# A minibinder against an alphaproteobacterial peroxiredoxin

The target, a thioredoxin-dependent peroxiredoxin from Alphaproteobacteria: MRLKIGDAITDMIIPDQDGQGVALSSLPGVHGAVIYFYPKDNTPGCTQEAKDFQCLVADFAQIGVNIVGVSRDAATAHVKFRTSQGLTFTLLSDQNGQLCEQFGVLREKTNFGKTAVGIVRSTFVVDTGGVVRKIYDDVRVKGHAEAVLADCRTLFAE

The starting design, a minibinder of 85 residues: MSPLEIFARLYRQTGDKIYLYYFFQYERYLQRRGVRLSPRDQAIVDEMVAILQAGGPEYIVHLDPNYDGTEELDRVLRRYRRRHR

Here is the predicted structure of the unmutated complex.
Amino acid sequence: MRLKIGDAITDMIIPDQDGQGVALSSLPGVHGAVIYFYPKDNTPGCTQEAKDFQCLVADFAQIGVNIVGVSRDAATAHVKFRTSQGLTFTLLSDQNGQLCEQFGVLREKTNFGKTAVGIVRSTFVVDTGGVVRKIYDDVRVKGHAEAVLADCRTLFAE
Amino acid sequence: MSPLEIFARLYRQTGDKIYLYYFFQYERYLQRRGVRLSPRDQAIVDEMVAILQAGGPEYIVHLDPNYDGTEELDRVLRRYRRRHR
């Protein structure tokens, strides 16, 4: 079942890049969180998306919104990705796919005759109660981080 | 040296499968633009496809339909060319 606007996310513990268990309920800042799901560390699109969000981290912080990235890469891969790209926001390591499953972002993909389950690029804005306020499905990287910031400014004005 | 050959060399030199992602993302970019590959580049594509098809599950390349830019591809190409003048 896919999350919809107005649903409250169910709390769970997911390791961050340092291997530390993080509760989803702890992710929001003063007003909320952007939780974005991306297919794989270091790939061209995922690198550009992470850099785009990083460029706006201070702007998100000004409106009390934390940025969190999620992929199925190992926590050690996330450390390397954060270091190589200068990222300062949390990356969650969802190796078992439970976080992705709750958010409904996994799909079967076939390339070169091989089939695998992968993340569809998606973004969720949640408030401090874990209530979903905005959903971006099948996200195109160009302009996305800026659009999310603009929407968060409207959602969390004041 | 063509961009496809550069990414193939990066894969062969490092063993890092990330360069297979870069390779096929660039090949897809060329296909979208209708670029006809040279015989040399086509042979390289055939080699890289054979590597993917022979490899295990860790050789799954998830083409990113949502990234239509070349910025990260061009960054890697410029870095390689600077080091191999």

The site has three parts. A target loop and the helix after it, from P39 to K51, meet the binder's I18, Y21, Y22, Y67, E72 and L73. The target strands from K109 to G118, with F112 in the loop between them, meet binder residues including F24, L52, I60 and V61. Finally, the target loops carrying R121 and D138 to V141 face the binder loop that holds D64, N66 and Y67.

All structures and outcomes here are computed, and none is measured in an experiment. Each variant is built on and compared with the baseline, meaning the best design so far, and its mutations are carried forward only where stated.

## The target's strands and the helix at P44

V61A shortens a side chain in binder helix 4, where the valine makes a backbone hydrogen bond to target N111. The variant shows far better predicted binding and becomes the baseline. The backbone of A61 bonds to target K109 instead, binder Q53 gains hydrogen bonds with target F112 and K114, and binder I60 reaches target N111. Binder Y21 and G56 lose their contacts with target K40 and K114, respectively. The smaller side chain probably lets the helix settle more favorably against the strands.

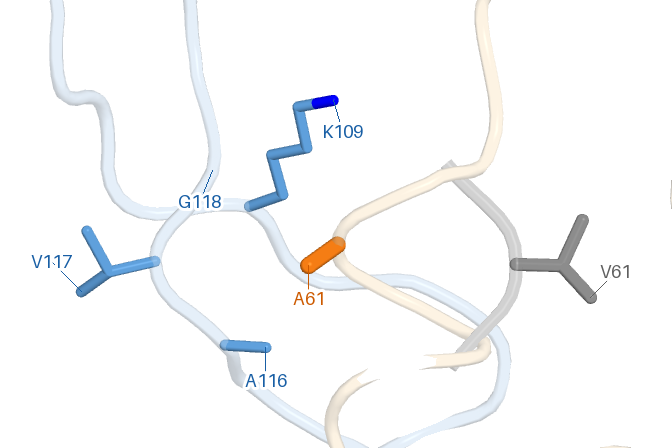
V61A beside target K109, A116, V117 and G118, with the old binder laid onto the new pose, the old side chain gray, the new one orange and target residues blue. Each close-up shows one of several predicted models, with close polar atoms joined by dashes; the text follows the consensus of the predictions, so the two can differ.

E72Q removes a charge from binder helix 5, where the glutamate lies against target P44, T47 and Q48 and forms a salt bridge with K51. The computed consequence for complex formation is essentially no difference, so the baseline stands. Q72 still touches P44 and T47 and forms a hydrogen bond to Q48, which may make up for the lost salt bridge.

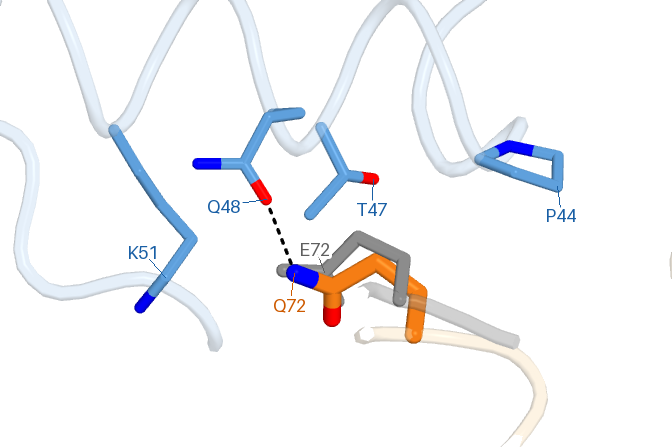
E72Q with target P44, T47, Q48 and K51.

Y67D replaces a binder loop tyrosine that rests on target P44, G45, Q48 and V141. With it applied, binding is predicted to be reduced. The aspartate stays against P44 and G45 and bonds to the G45 backbone, but no longer reaches Q48 or V141. The added hydrogen bond apparently cannot replace the surface that the ring covers.

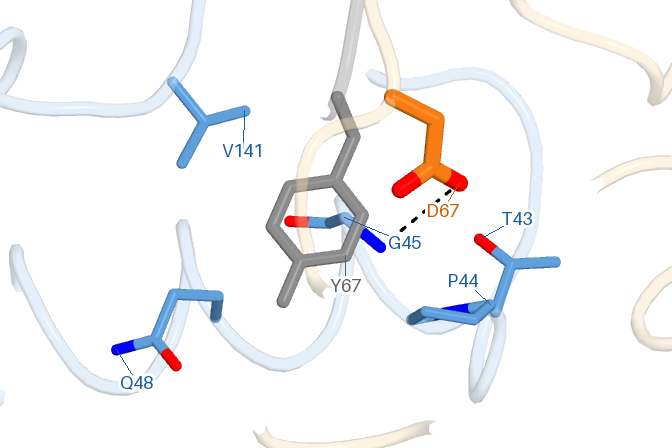
Y67D with target T43, P44, G45, Q48 and V141.

## The surfaces around target F112, P44 and V141

V49I, L52A and A54R all fall in binder helix 3. V49 and L52 sit against target F112, while A54 only grazes target K114. For this binder, the modelled association is disfavored relative to the baseline. I49 and A52 still meet F112, and R54 finds no stable partner. Binder G55, I60 and N66 lose contacts with target K114, A116 and R140, respectively. Thinner nonpolar cover for F112 is one possible cause, but the mutations cannot be separated.

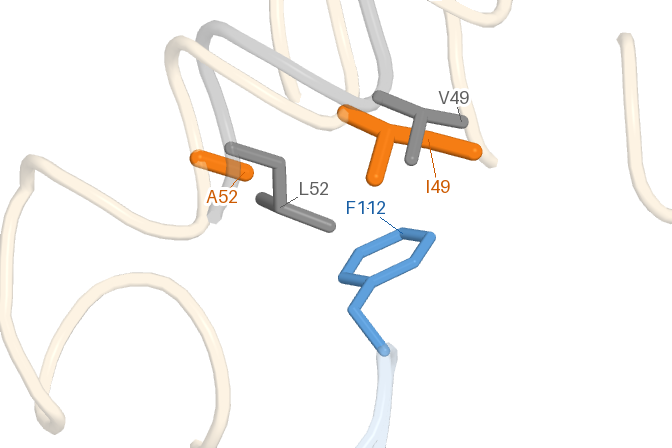
L52A and V49I around target F112.

Y22D puts a carboxylate in binder helix 2, in place of a ring that lies on target P44. The variant shows poorer predicted binding. D22 hardly reaches the proline. Aromatic rings often stack well on proline, and a short, charged side chain is probably a poor match for that nonpolar surface.

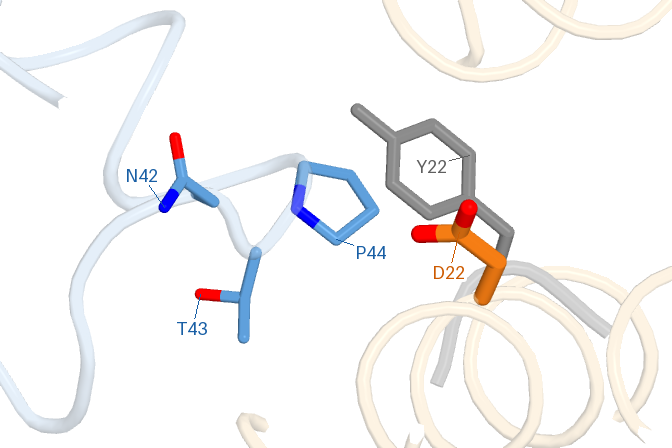
Y22D near target N42, T43 and P44.

V49F, N66Y and Y67M come together. Binder V49 touches target F112, and Y67 covers target P44, G45, Q48 and V141. Binder N66 hydrogen-bonds to target D138 and the backbone of V139 and V141, and leans on V139 and R140. The predicted consequence is a large loss in complex formation. The binder cannot be placed with confidence, so there are no new contacts to interpret and no single mutation to blame.

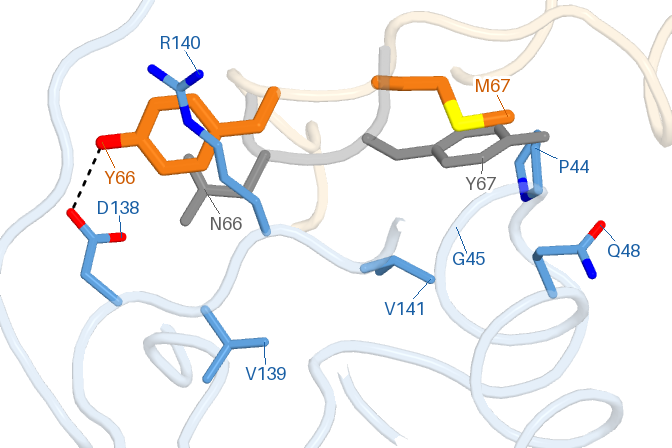
N66Y and Y67M with target P44, G45, Q48 and D138 to V141.

Y21F, Y22Q and A61L alter the binder tyrosines that touch target T43 and P44, along with the alanine whose backbone bonds to target K109. With these applied, binding is expected to be greatly reduced. F21 only brushes T43, Q22 remains on P44, and L61 presses against target A116 and V117 without the K109 bond. Binder Q53 also loses its bond to the target F112 backbone. Bulk at position 61 may unseat the helix, although either tyrosine change could contribute.

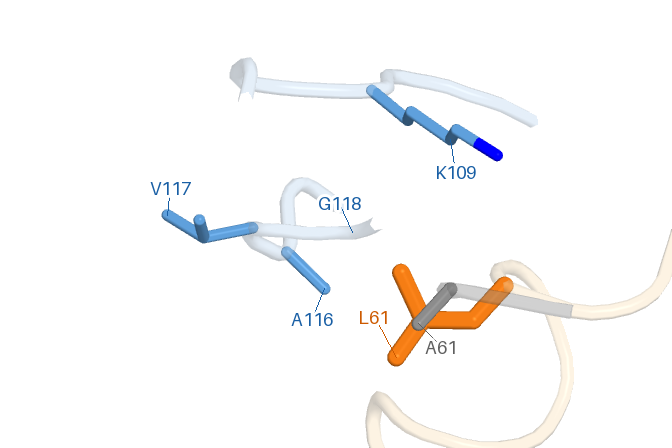
A61L with target K109, A116, V117 and G118.

R28W replaces an arginine in binder helix 2 that makes only glancing contact with target N111. The predicted association is favored over the baseline, and the mutation is carried forward. W28 lies against target F112, joining binder F24, V49 and L52. The indole likely extends the nonpolar enclosure of that ring from a position that was contributing little.

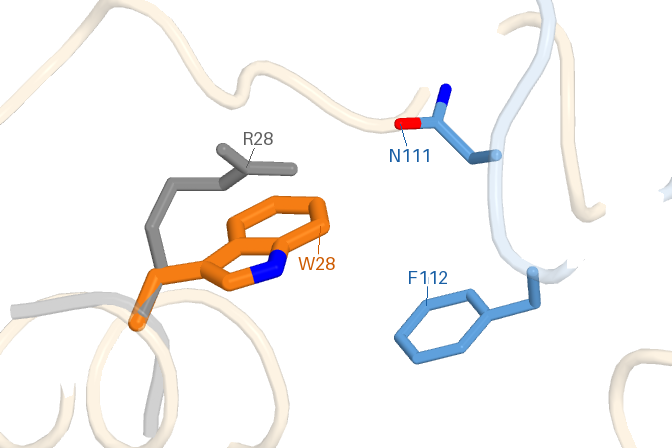
R28W beside target N111 and F112.

F24Y, Q53M and A61K all face the target's strand region. Binder F24 touches target F112, Q53 makes hydrogen bonds with the F112 backbone and target K114, and A61 bonds to target K109. The computed result is a loss in complex formation. Y24 and K61 keep those contacts, while M53 trades its hydrogen bonds for packing against the same residues. Binder G55 loses its bond to K114, and binder D68 gains a salt bridge with target R140. The lost hydrogen bonds may outweigh that gain, though no mutation is isolated.

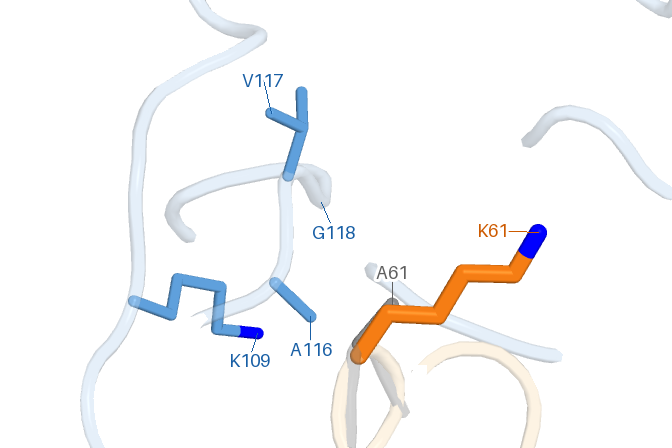
A61K with target K109, A116, V117 and G118.

## Binder helix 4 and the loop after it

Y67W enlarges the binder ring that covers target P44, G45, Q48 and V141. With it applied, predicted binding is reduced. The tryptophan touches the same residues, so the contacts do not explain the result. The spot may simply fit the shape or hydroxyl of tyrosine better.

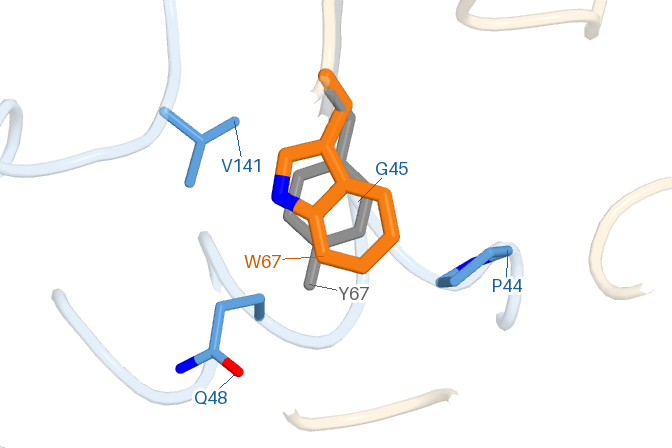
Y67W with target P44, G45, Q48 and V141.

H62W changes a histidine in binder helix 4 that rests against target K40. The modelled association is strongly disfavored relative to the baseline. W62 still meets K40, and no change in contacts accounts for so large a drop. The indole could be too bulky for this position.

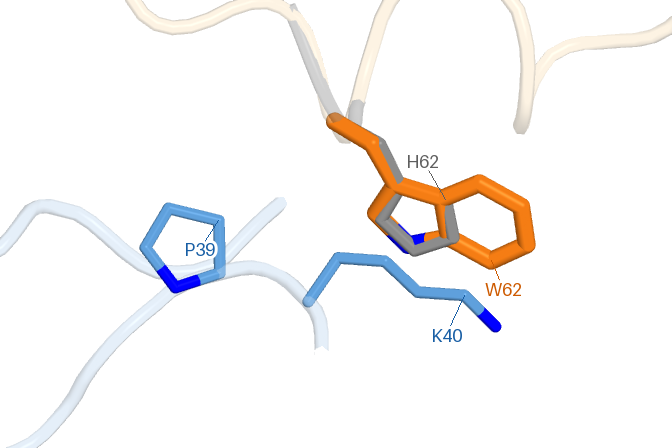
H62W beside target P39 and K40.

A61E puts a longer, acidic side chain on the binder residue whose backbone bonds to target K109. The variant shows poorer computed binding. E61 merely skims target K109, A116, V117 and G118, and the backbone bond is gone, as is the bond from binder Q53 to target F112. Binder P57 and I60 gain contacts with target A116 and T115, which suggests that the helix shifts to make room for the glutamate.

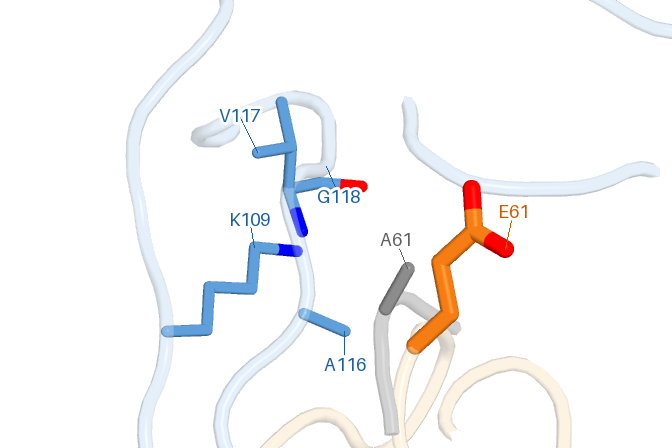
A61E with target K109, A116, V117 and G118.

P57V replaces a proline early in binder helix 4 that scarcely contacts target A116. The predicted effect on complex formation is a large loss. V57 makes fuller contact with A116, but binder G55 loses its backbone bond to target K114. The rigid proline may matter mainly for holding the preceding loop in position.

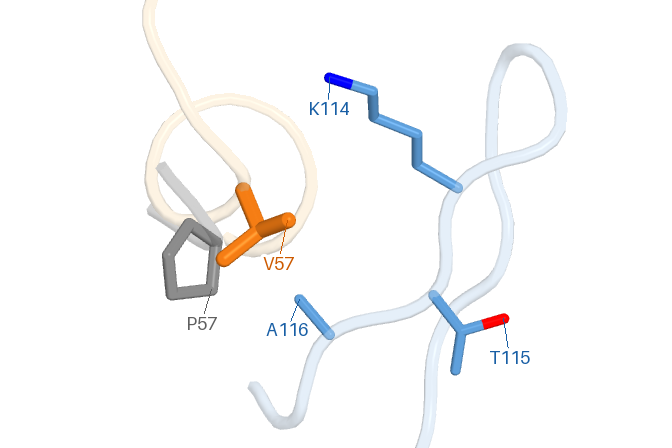
P57V near target K114, T115 and A116.

## Binder helix 5 and the neighboring loop

Q42R, E72Q and R75Q are made together. Binder Q42, in helix 3, has no lasting contact with the target. In helix 5, E72 touches target P44 and T47 and pairs with K51, while R75 holds a positive charge near that same lysine. With these mutations, binding is predicted to be enhanced, and all three enter the baseline. Q72 keeps the packing and bonds to target Q48, whereas R42 and Q75 have no steady partner. Since E72Q alone was about neutral on an earlier baseline, relief of the repulsion with K51 is a plausible reason, but R75Q is not tested separately.

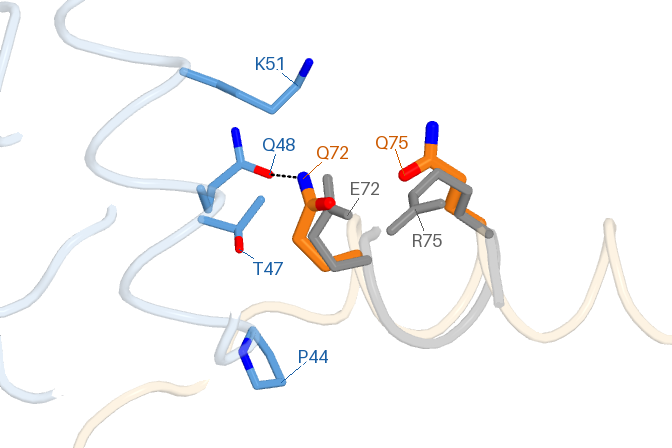
E72Q and R75Q with target P44, T47, Q48 and K51.

L52I, L63N and Q72D span the site. Binder L52 touches target F112, L63 touches target N111 and F112, and Q72 meets target P44, T47 and Q48. The predicted association is strongly disfavored relative to the baseline. I52 stays on F112, N63 exchanges its packing for a backbone bond to target K109, and D72 has only a salt bridge with target K51. Among other shifts, binder W28 leaves F112 as binder Y59 arrives. The new polar contacts may not repay the lost packing, though each mutation's share is unknown.

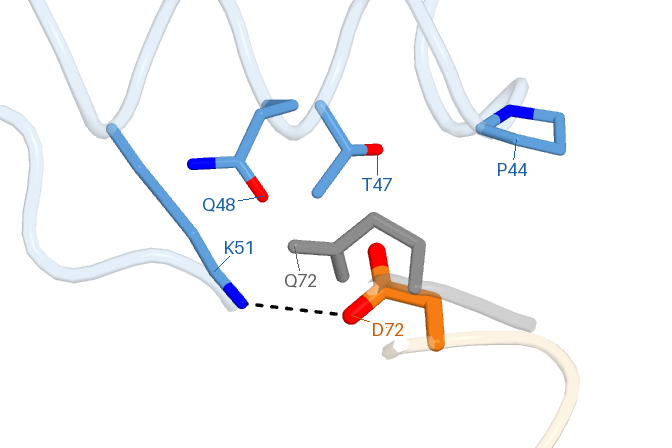
Q72D with target P44, T47, Q48 and K51.

Y67N puts a small amide in place of the binder ring on target P44, G45, Q48 and V141. The variant shows far poorer predicted binding. N67 keeps only V141, touching it and bonding to its backbone. Binder N66 loses its bond to target D138, and binder Q72 leaves P44 and Q48. New polar contacts appear, including a salt bridge from binder E71 to target K51, but seemingly do not compensate. The tyrosine probably helps position its neighbors as well as covering the target.

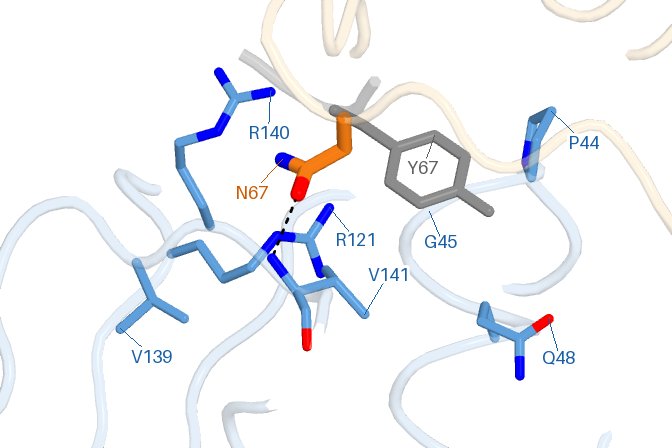
Y67N with target P44, G45, Q48, R121 and V139 to V141.

## The target's loops and the strand at A116

I18L, G55I and A61V affect three binder segments. I18 lies on target N42 and T43, while G55 and A61 make backbone bonds to target K114 and K109, respectively. The modelled consequence is a loss in complex formation. L18 keeps its contacts, I55 loses the K114 bond, and V61 retains the K109 bond while touching target A116 and G118. Binder I60 moves off A116 toward target T115. Losing the flexible glycine or adding bulk at 61 could each be responsible.

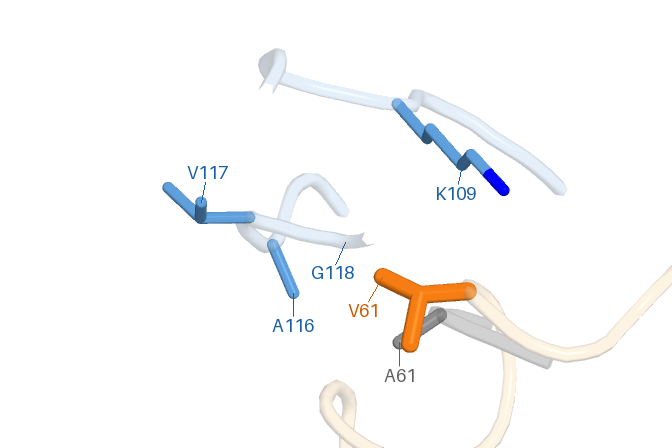
A61V with target K109, A116, V117 and G118.

H62N, N66W and E71N are combined. Binder H62 rests on target K40, N66 hydrogen-bonds to target D138 and R140, and E71 is just within reach of target Q48. With these applied, binding is expected to be greatly reduced. N62 touches target P39 and K40, N71 touches target P44, and W66 lies on R140 without the asparagine's hydrogen bonds. Binder Q25, W28 and I60 lose contact with target P44, F112 and A116, respectively. The lost bonds at 66 are a likely contributor, but their effect is not isolated.

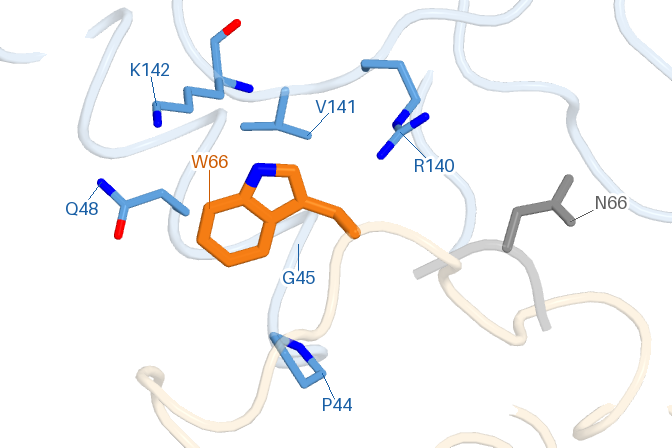
N66W with target P44, G45, Q48, R140, V141 and K142, the old binder laid onto the new pose.

## The whole interface

The best design overall carries R28W, Q42R, V61A, E72Q and R75Q. It is predicted to bind far better than the starting design, and its interface is modelled with confidence.

Its sequence: MSPLEIFARLYRQTGDKIYLYYFFQYEWYLQRRGVRLSPRDRAIVDEMVAILQAGGPEYIAHLDPNYDGTEQLDQVLRRYRRRHR

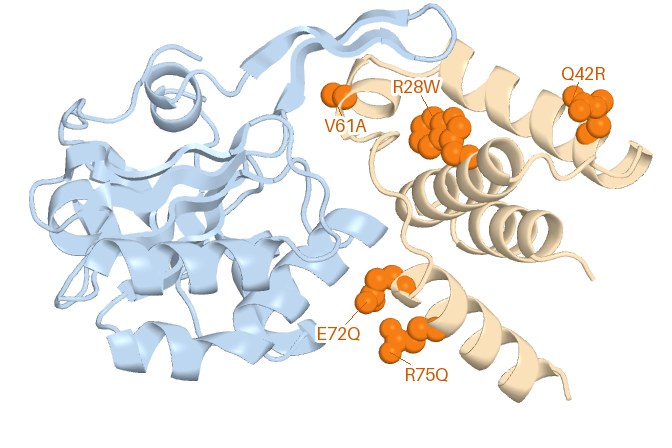
The whole final complex, with the target pale blue, the binder pale orange and the side chains that differ from the start as orange spheres.

Along the target's strands, the predictions favor a close fit with backbone hydrogen bonds. Binder position 61 does best as alanine, and every design with a larger residue there fares worse than its alanine counterpart. P57 is preferred to valine. Keeping Q53 and G55 preserves hydrogen bonds near target F112 and K114, though the evidence for these two comes from combined mutations. Target F112 itself favors nonpolar surroundings, supplied by binder F24, V49, L52 and L63 and improved by tryptophan at 28.

Around target P44, the predictions favor tyrosine at binder positions 22 and 67. Position 67 is especially selective, with aspartate, asparagine and tryptophan each lowering predicted binding. Position 72 accepts glutamate or glutamine, and a neutral residue at 75 may help by avoiding repulsion with target K51. The best design also keeps H62 against target K40, D64 paired with target R121, and the N66 amide bonded to target D138 and R140.

The predictions argue against trading broad packing for short polar side chains, even when a new hydrogen bond appears, and against adding bulk at 61, 62 or 67, where the existing residues already seem to fit.